# Side-chain swaps in a minibinder against a bacterial 8-oxo-dGTP diphosphatase

The target was a bacterial 8-oxo-dGTP diphosphatase: MAAGCIPAEGADTPATGLASDPTPSPARRIAVVAGILWDGERFLAVERPEGKPQAGFWEFPGGKIEPGEAPADALTRELREELGVTPVQATFWRTVRHDYPHLSVELHFFHVTGFTGTVTALEGHRFAWLTWDEAMRLPFLEADLPLVADLRDGPGTGQGTGQGQDTDG

The starting minibinder was: SPFLKPELAEFFRKLLEKPISPEMRRDIRRFLAIRRAAIEAGVMTPEAEREMERLLDRIFEDHVKKEFRRPKSR

Computed backbone of the complex, before any changes:
């Protein structure tokens, strides 16, 4: 029973199993992909439309990765659906994880430095091609703020300041 | 049941202190009410567990939409 009635052997405490409970089951895992499209020193961001949580906040285009879908394939699908563009030059940048009780969210970010098509608001929300300075003045989603800060050096590794290589990596 | 662990309930109570949608607030409150009833009864019925799973899915989907990215709309 839970009390640990035989404390002499084999048990640190009556609640040893409780104190070191197995991993929570079942944990949900949600994977998200996002693309940072570049045009020179500007990058594309989208504004959340009215009627959505945090309307007026800015984020990068993307969405949920489907079961069995590779992140790069999800990126292509989402960019086609939202913007009407097809990435032809995309480089994985980083993964950011956020863990909660019973939930793990994993964000896969790509630099998109080449694409075909013309950026079109297929879902009706606003877009802007931002310099880094302009982006730092906009209300980005809180989870995206550290990433926006790290975009100052552009899409390439070691190009900017010499402070960072592939970011916090 | 993993739904009875205090960590999840505490996370949800903290979410209630934030500006969240009325729907999300309602879902969290219902989740916590079912959890409390199960603890008081000493039993988690299959029906209660299914409802808590449904609520958890909705709460987390809204949380991810709010904090990270829109889920796929298709």
């Amino acid at each position: 029973m839970a009390a640990g009635c035989i404390p002499a052997e084999g048990a640190d405490t009556p609640a040893t199993g409780l104190a070191s409970d197995p991993t929570p089951s079942p944990a949900r895992r949600i994977a998200v992909v996002a693309g940072i499209l570049w045009d020179g020193e500007r990058f594309l961001a989208v504004e959340r439309p009215e009627g959505k949580p945090q309307a007026g906040f800015w984020e990068f285009p993307g969405g949920k990765i489907e079961p069995g879908e590779a992140p790069a394939d999800a990126l292509t699908r989402e960019l086609r659906e939202e913007l009407g563009v097809t990435p032809v030059q995309a480089t994985f940048w980083r993964t950011v994880r956020h863990d909660y009780p019973h939930l793990s969210v994993e964000l896969h970010f790509f630099h998109v430095t080449g694409f075909t098509g013309t950026v079109t608001a297929l879902e009706g929300h606003r877009f802007a091609w931002l310099t880094w300075d302009e982006a730092m003045r906009l209300p980005f989603l809180e989870a995206d703020l550290p990433l926006v800060a790290d975009l100052r050096d552009g899409p390439g590794t070691g190009q900017g300041t010499g402070q960072g290589q592939d970011t916090d990596g | 049941s993993p739904f009875l662990k205090p960590e999840l309930a505490e996370f949800f109570r903290k979410l209630l202190e934030k500006p969240i949608s009325p729907e999300m607030r309602r879902d969290i409150r219902r989740f916590l009410a079912i959890r409390r009833a199960a603890i008081e009864a000493g039993v988690m019925t299959p029906e209660a567990e299914r409802e808590m799973e449904r609520l958890l899915d909705r709460i987390f989907e809204d949380h991810v939409k709010k904090e990270f990215r829109r889920p796929k709309s298709r």

All structures and effects on binding described here were computed, so they are plausible estimates rather than measurements.

1. Swapping binder Lys66 to Phe in helix 3 and Arg69 to Gly in the following loop was predicted to improve binding. The starting design could not be placed reliably on the target, whereas Phe66 now packed against target Pro53 and Gln54, with a backbone hydrogen bond to the latter. Gly69 only grazed target Arg48, Glu59 and Leu141. Either the aromatic packing or the removal of positive charge near Arg48 may have helped. This variant became the current lead.

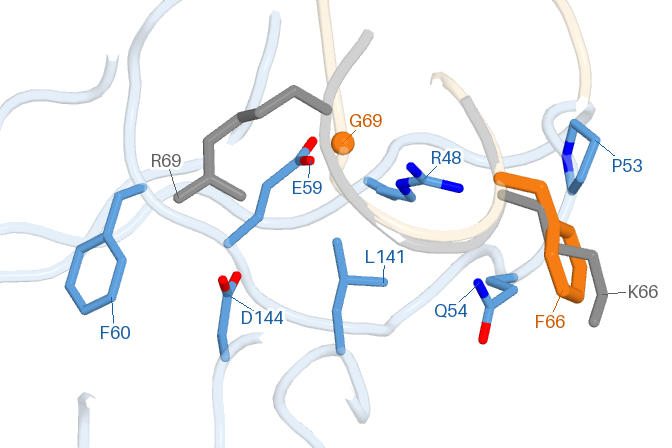
Lys66 to Phe and Arg69 to Gly (old side chains gray, new orange), with target residues including Arg48, Pro53, Gln54 and Glu59 in blue. In every panel, a dashed line is a polar contact in that particular model; the text counts only contacts that most of the models share.

2. Changing Pro71 to Gly in the binder's C-terminal loop left the modelled interaction about the same. The proline had brushed target Gly63 and Lys64, and the glycine made similarly faint contact with target Glu123. The binder shifted, parting its Glu53 and Leu56 from target Arg28 at no evident net cost. The swap was not kept.

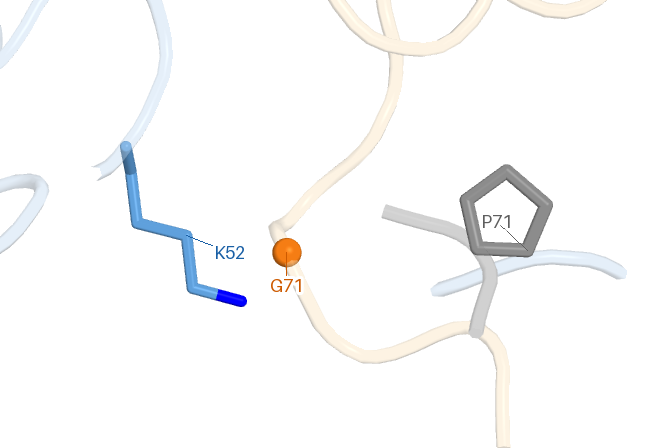
Pro71 to Gly beside target Lys52, with the old binder laid onto the new pose.

3. A large predicted loss followed the swap of Glu67 to Met in helix 3. The glutamate had only skimmed target Gln54, Tyr100, Leu141 and Ala143, yet with methionine the binder had no dependable placement. Such light contacts did not explain the result, and Glu67 stayed.

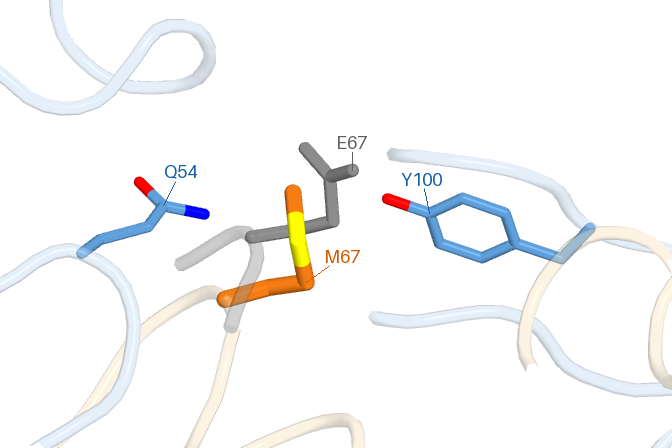
Glu67 to Met, with target Gln54 and Tyr100.

4. With Asp57 changed to Tyr in helix 3, the design was expected to be a much weaker binder. The aspartate had formed a salt bridge with target Arg28, and the variant could not be positioned with confidence. A bulky, neutral ring presumably could not replace a short carboxylate paired with arginine. The current lead was unchanged.

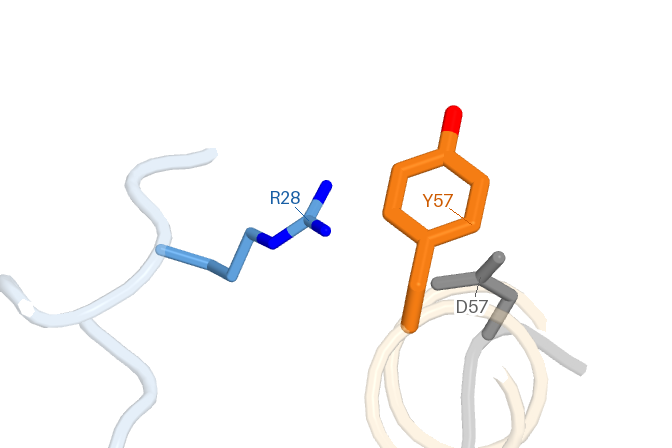
Asp57 to Tyr, with target Arg28.

5. The modelled interaction got weaker on swapping Glu61 to Ser, also in helix 3. A salt bridge with target Lys64 gave way to marginal contact with that lysine and target Ile30, and binder Phe66 lost its backbone hydrogen bond to target Gln54. Serine probably lacked the charge and reach to hold the lysine, and Glu61 was retained.

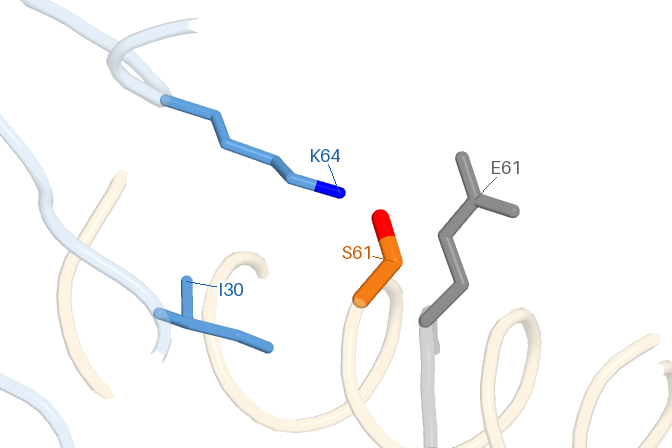
Glu61 to Ser, with target Ile30 and Lys64.

6. Swapping Phe68 to Leu at the end of helix 3 was predicted to impair binding severely. The phenyl ring had nestled among target His98, Tyr100, Val105, Leu107 and Ala143, while the leucine variant gave no convincing arrangement of the complex. Hydrophobic character alone seemed insufficient for this patch, which may need the broad, flat face of an aromatic ring. The swap was discarded.

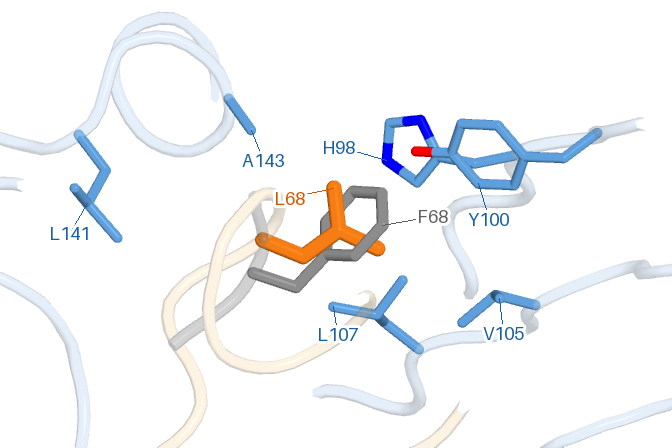
Phe68 to Leu, with target His98, Tyr100, Val105, Leu107, Leu141 and Ala143.

7. This round changed His63 to Glu in helix 3, and the predicted loss was large. The histidine had rested against target Tyr100, but with glutamate the binder's position became uncertain. A flexible carboxylate was likely a poor substitute for an imidazole ring against tyrosine. The current lead kept His63.

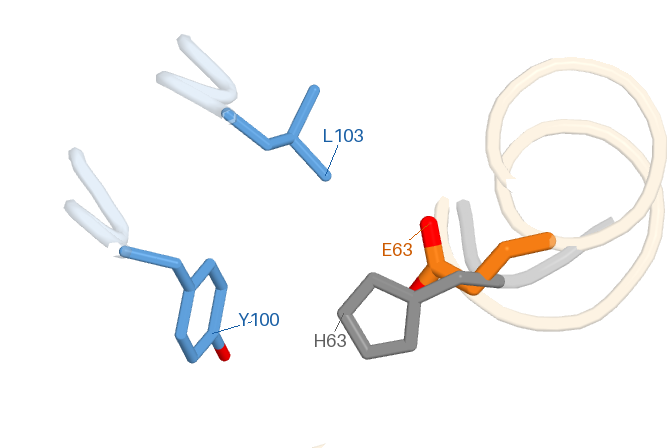
His63 to Glu, with target Tyr100 and Leu103.

8. The swap of Glu7 to Tyr in helix 1 was expected to give a weaker binder. The glutamate had packed against target Pro101, and the variant lacked a trustworthy placement. Tyrosine often stacks well on proline, so the old contact offered no clear explanation. The swap was dropped.

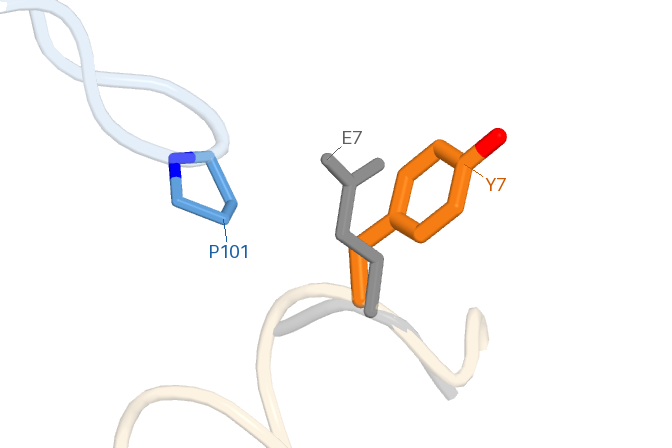
Glu7 to Tyr beside target Pro101, with the variant laid onto the earlier design's pose.

9. Changing Lys65 to Asp in helix 3 brought a large predicted gain. The lysine had offered only a backbone hydrogen bond to target Arg48. In a shifted pose, the aspartate kept that bond and added salt bridges with target Arg48 and Lys52. Reversing the charge plausibly turned repulsion from this basic patch into attraction. The variant, carrying Asp65 alongside Phe66 and Gly69, became the current lead.

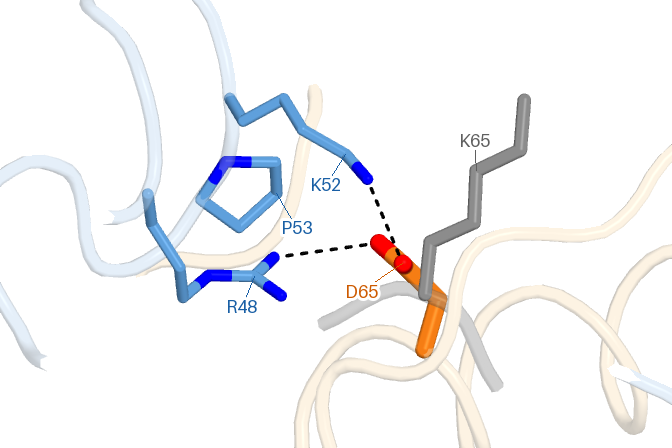
Lys65 to Asp, with target Arg48, Lys52 and Pro53.

10. When the loop swaps Lys18 to Leu and Arg70 to Ile were made together, the modelled interaction got much weaker. Binder position 18 had no consistent target contact with either side chain. Ile70 still lay against target Gly62 and Gly63 and also reached Val32, but the arginine's salt bridge with target Glu59 was gone. The binder moved, and its Phe68 came away from target Tyr100. The lost charge pair was a likely contributor, although neither swap was tested alone. Both were set aside.

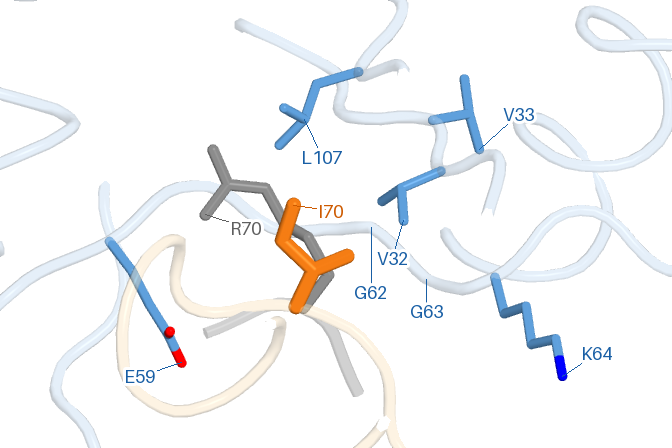
Arg70 to Ile, with target residues including Val32, Glu59, Gly62 and Gly63.

11. Phe60 to Glu in binder helix 3, combined with Arg70 to Thr in the C-terminal loop, was predicted to impair binding. Glu60 preserved the packing against target Arg28, His102 and Leu103 and added a salt bridge with Arg28. Thr70 met target Val32 and Gly62 but gave up the bridge to target Glu59. As the pose changed, binder Phe11 and Leu56 reached target His102, while binder Glu7, Leu56 and Val64 left target Pro101, Arg28 and Val105, respectively. The new contacts apparently did not repay those lost, though the effects of the swaps could not be separated. Neither was kept.

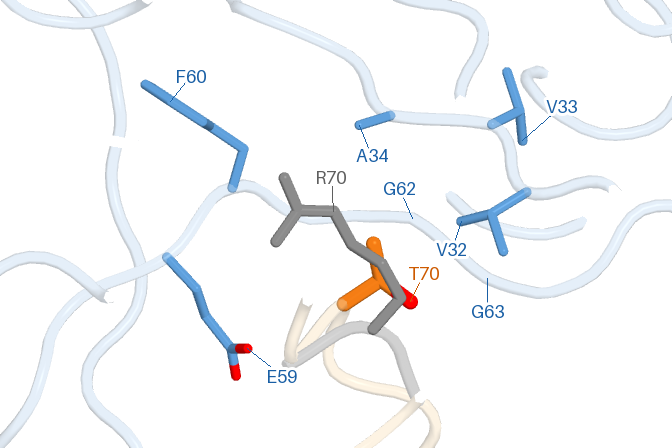
Arg70 to Thr, with target residues including Val32, Glu59, Gly62 and Gly63.

12. The loop swap Pro71 to Gly, now made in the design containing Asp65, produced a large predicted loss. The proline had scarcely reached target Lys64, and the glycine had no lasting contact. Binder Arg70 gained a backbone hydrogen bond to target Glu59, but binder Glu7 and Val64 lost their packing against target Pro101 and Val105. Proline's rigidity may have mattered in this particular pose, although the neutral result in round 2 argued against a general requirement. The current lead stood.

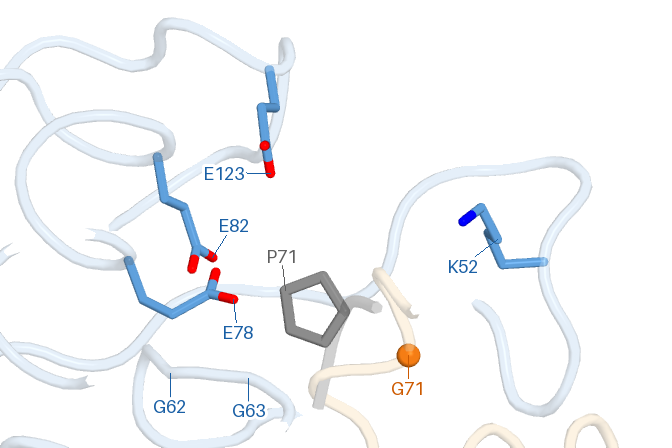
Pro71 to Gly, with target Lys52, Gly62, Gly63, Glu78, Glu82 and Glu123.

13. Predicted binding was essentially unchanged by swapping Phe68 to Tyr in helix 3. The ring kept its packing against target His98, Tyr100, Val105, Leu107 and Ala143, and the tyrosine added hydrogen bonds to His98 and Tyr100. Binder Lys72 also gained a salt bridge with target Glu81. Taken with round 6, this suggested that the ring mattered most, with the new bonds perhaps only offsetting the cost of taking a hydroxyl out of water. Phe68 was carried forward.

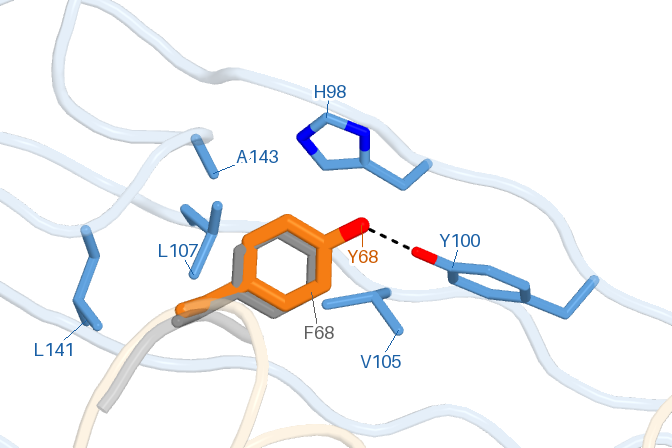
Phe68 to Tyr, with target His98, Tyr100, Val105, Leu107, Leu141 and Ala143.

14. A variant with Phe3 to Tyr in the N-terminal loop and Glu61 to Pro in helix 3 was expected to be a far weaker binder. Phe3 had leaned on target Pro26 and Glu61 had paired with target Lys64, whereas the variant could not be placed reliably. Proline removes the charge and tends to disrupt helices, making it the likelier cause, but a contribution from Tyr3 could not be excluded. Both swaps were dropped.

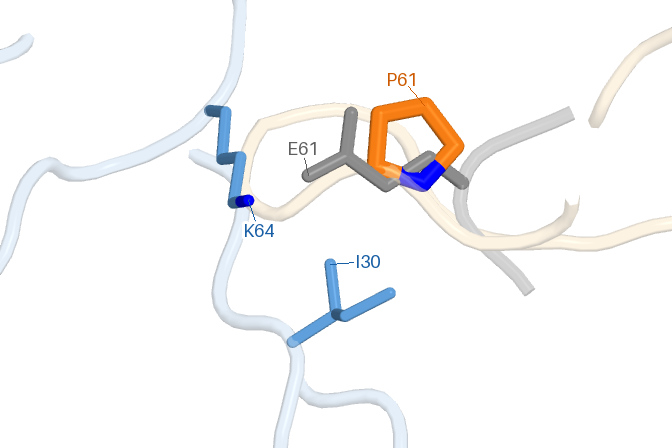
Glu61 to Pro beside target Ile30 and Lys64, with the variant laid onto the earlier design's pose.

15. Pairing Ser1 to Lys at the binder's N-terminus with Glu61 to Val in helix 3 made the modelled interaction much weaker. Lys1 lost the serine's fleeting contact with target Asp21, and Val61 merely grazed target Ile30 and Lys64 in place of the salt bridge. The binder shifted, and its Arg70 left target Gly62. As in rounds 5 and 14, the result fitted a need for an acid at position 61, though valine's share of the loss was unknown. The current lead remained in place.

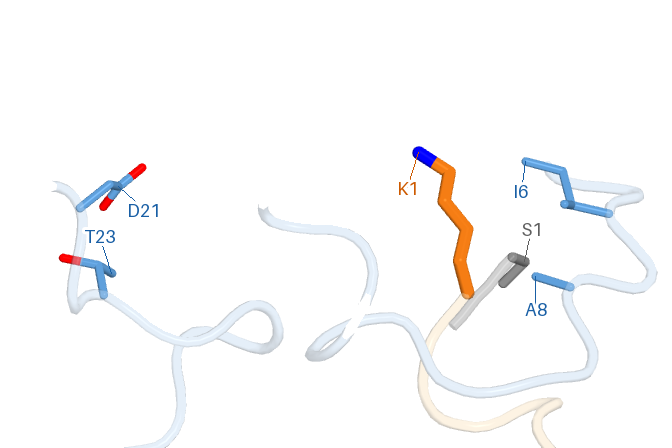
Ser1 to Lys, with target Ile6, Ala8, Asp21 and Thr23.

16. After the swap of Lys5 to Asp in the N-terminal loop, the design was expected to be a stronger binder. The lysine had hardly touched target His102, whereas the aspartate packed against it and formed a hydrogen bond. In the adjusted pose, binder Pro2 also met His102, binder Leu4 met target Leu18, and binder Arg13 formed a salt bridge with target Asp12. A short hydrogen-bond acceptor probably suited the histidine and helped seat this end of the binder. The variant became the current lead.

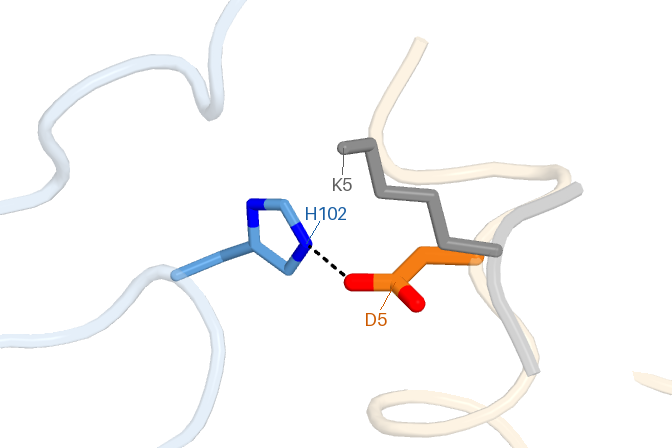
Lys5 to Asp beside target His102, with the old binder laid onto the new pose.

17. Made in the design containing Asp5, the loop swap Pro71 to Gly gave neither a clear predicted gain nor a loss. Faint contact with target Val32 and Lys64 was exchanged for faint contact with target Lys52. The binder shifted, and its Arg70 stopped packing against target Glu59 but gained packing against target Val32 and Ala34 and a salt bridge with target Asp144. Binder Arg13 and Arg35 lost their bridges to target Asp12. These changes may have roughly cancelled, and Pro71 was retained.

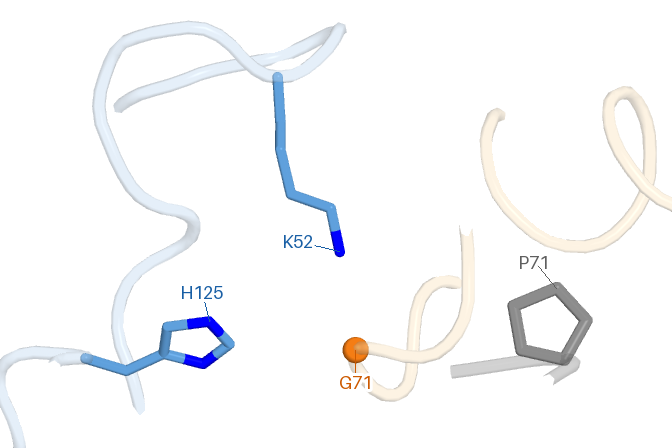
Pro71 to Gly beside target Lys52 and His125, with the old binder laid onto the new pose.

The best design overall came from round 16 and carried Lys5 to Asp, Lys65 to Asp, Lys66 to Phe and Arg69 to Gly. It had a confidently modelled interface and was expected to be a far stronger binder than the starting design.

Its sequence was: SPFLDPELAEFFRKLLEKPISPEMRRDIRRFLAIRRAAIEAGVMTPEAEREMERLLDRIFEDHVDFEFGRPKSR

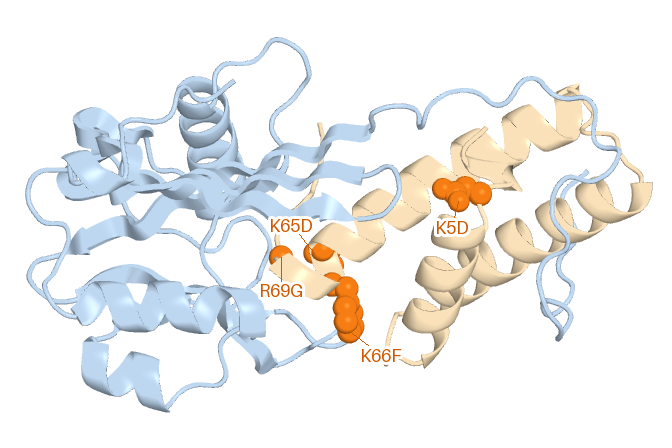
The whole final complex, with the target pale blue, the binder pale orange and the side chains that differ from the start as orange spheres.

Against this target, the predictions favored an interface carried mainly by binder helix 3, with acids facing the target's basic residues: Asp57 opposite Arg28, Glu61 opposite Lys64 and Asp65 opposite Arg48. They also favored rings along that helix. Position 68 accepted Phe or Tyr against target His98, Tyr100, Val105, Leu107 and Ala143, while binder His63 lay against target Tyr100. Binder Phe66, introduced only together with Gly69, covered target Pro53 and Gln54. Binder Phe60 and Val64 added hydrophobic packing, though neither was tested alone.

Outside the helix, the predictions favored aspartate at binder position 5 beside target His102. Less certainly, they favored arginine at position 70, which paired with target Glu59, Glu82 and Glu123 in the final model. They argued against removing the acids at positions 57 and 61, placing lysine at 65, or replacing the rings at 63 and 68 with non-aromatic side chains. They also supported keeping binder Glu7, Glu67 and Pro71 despite their modest contacts, since the swaps tried there were at best neutral for predicted binding and sometimes very costly.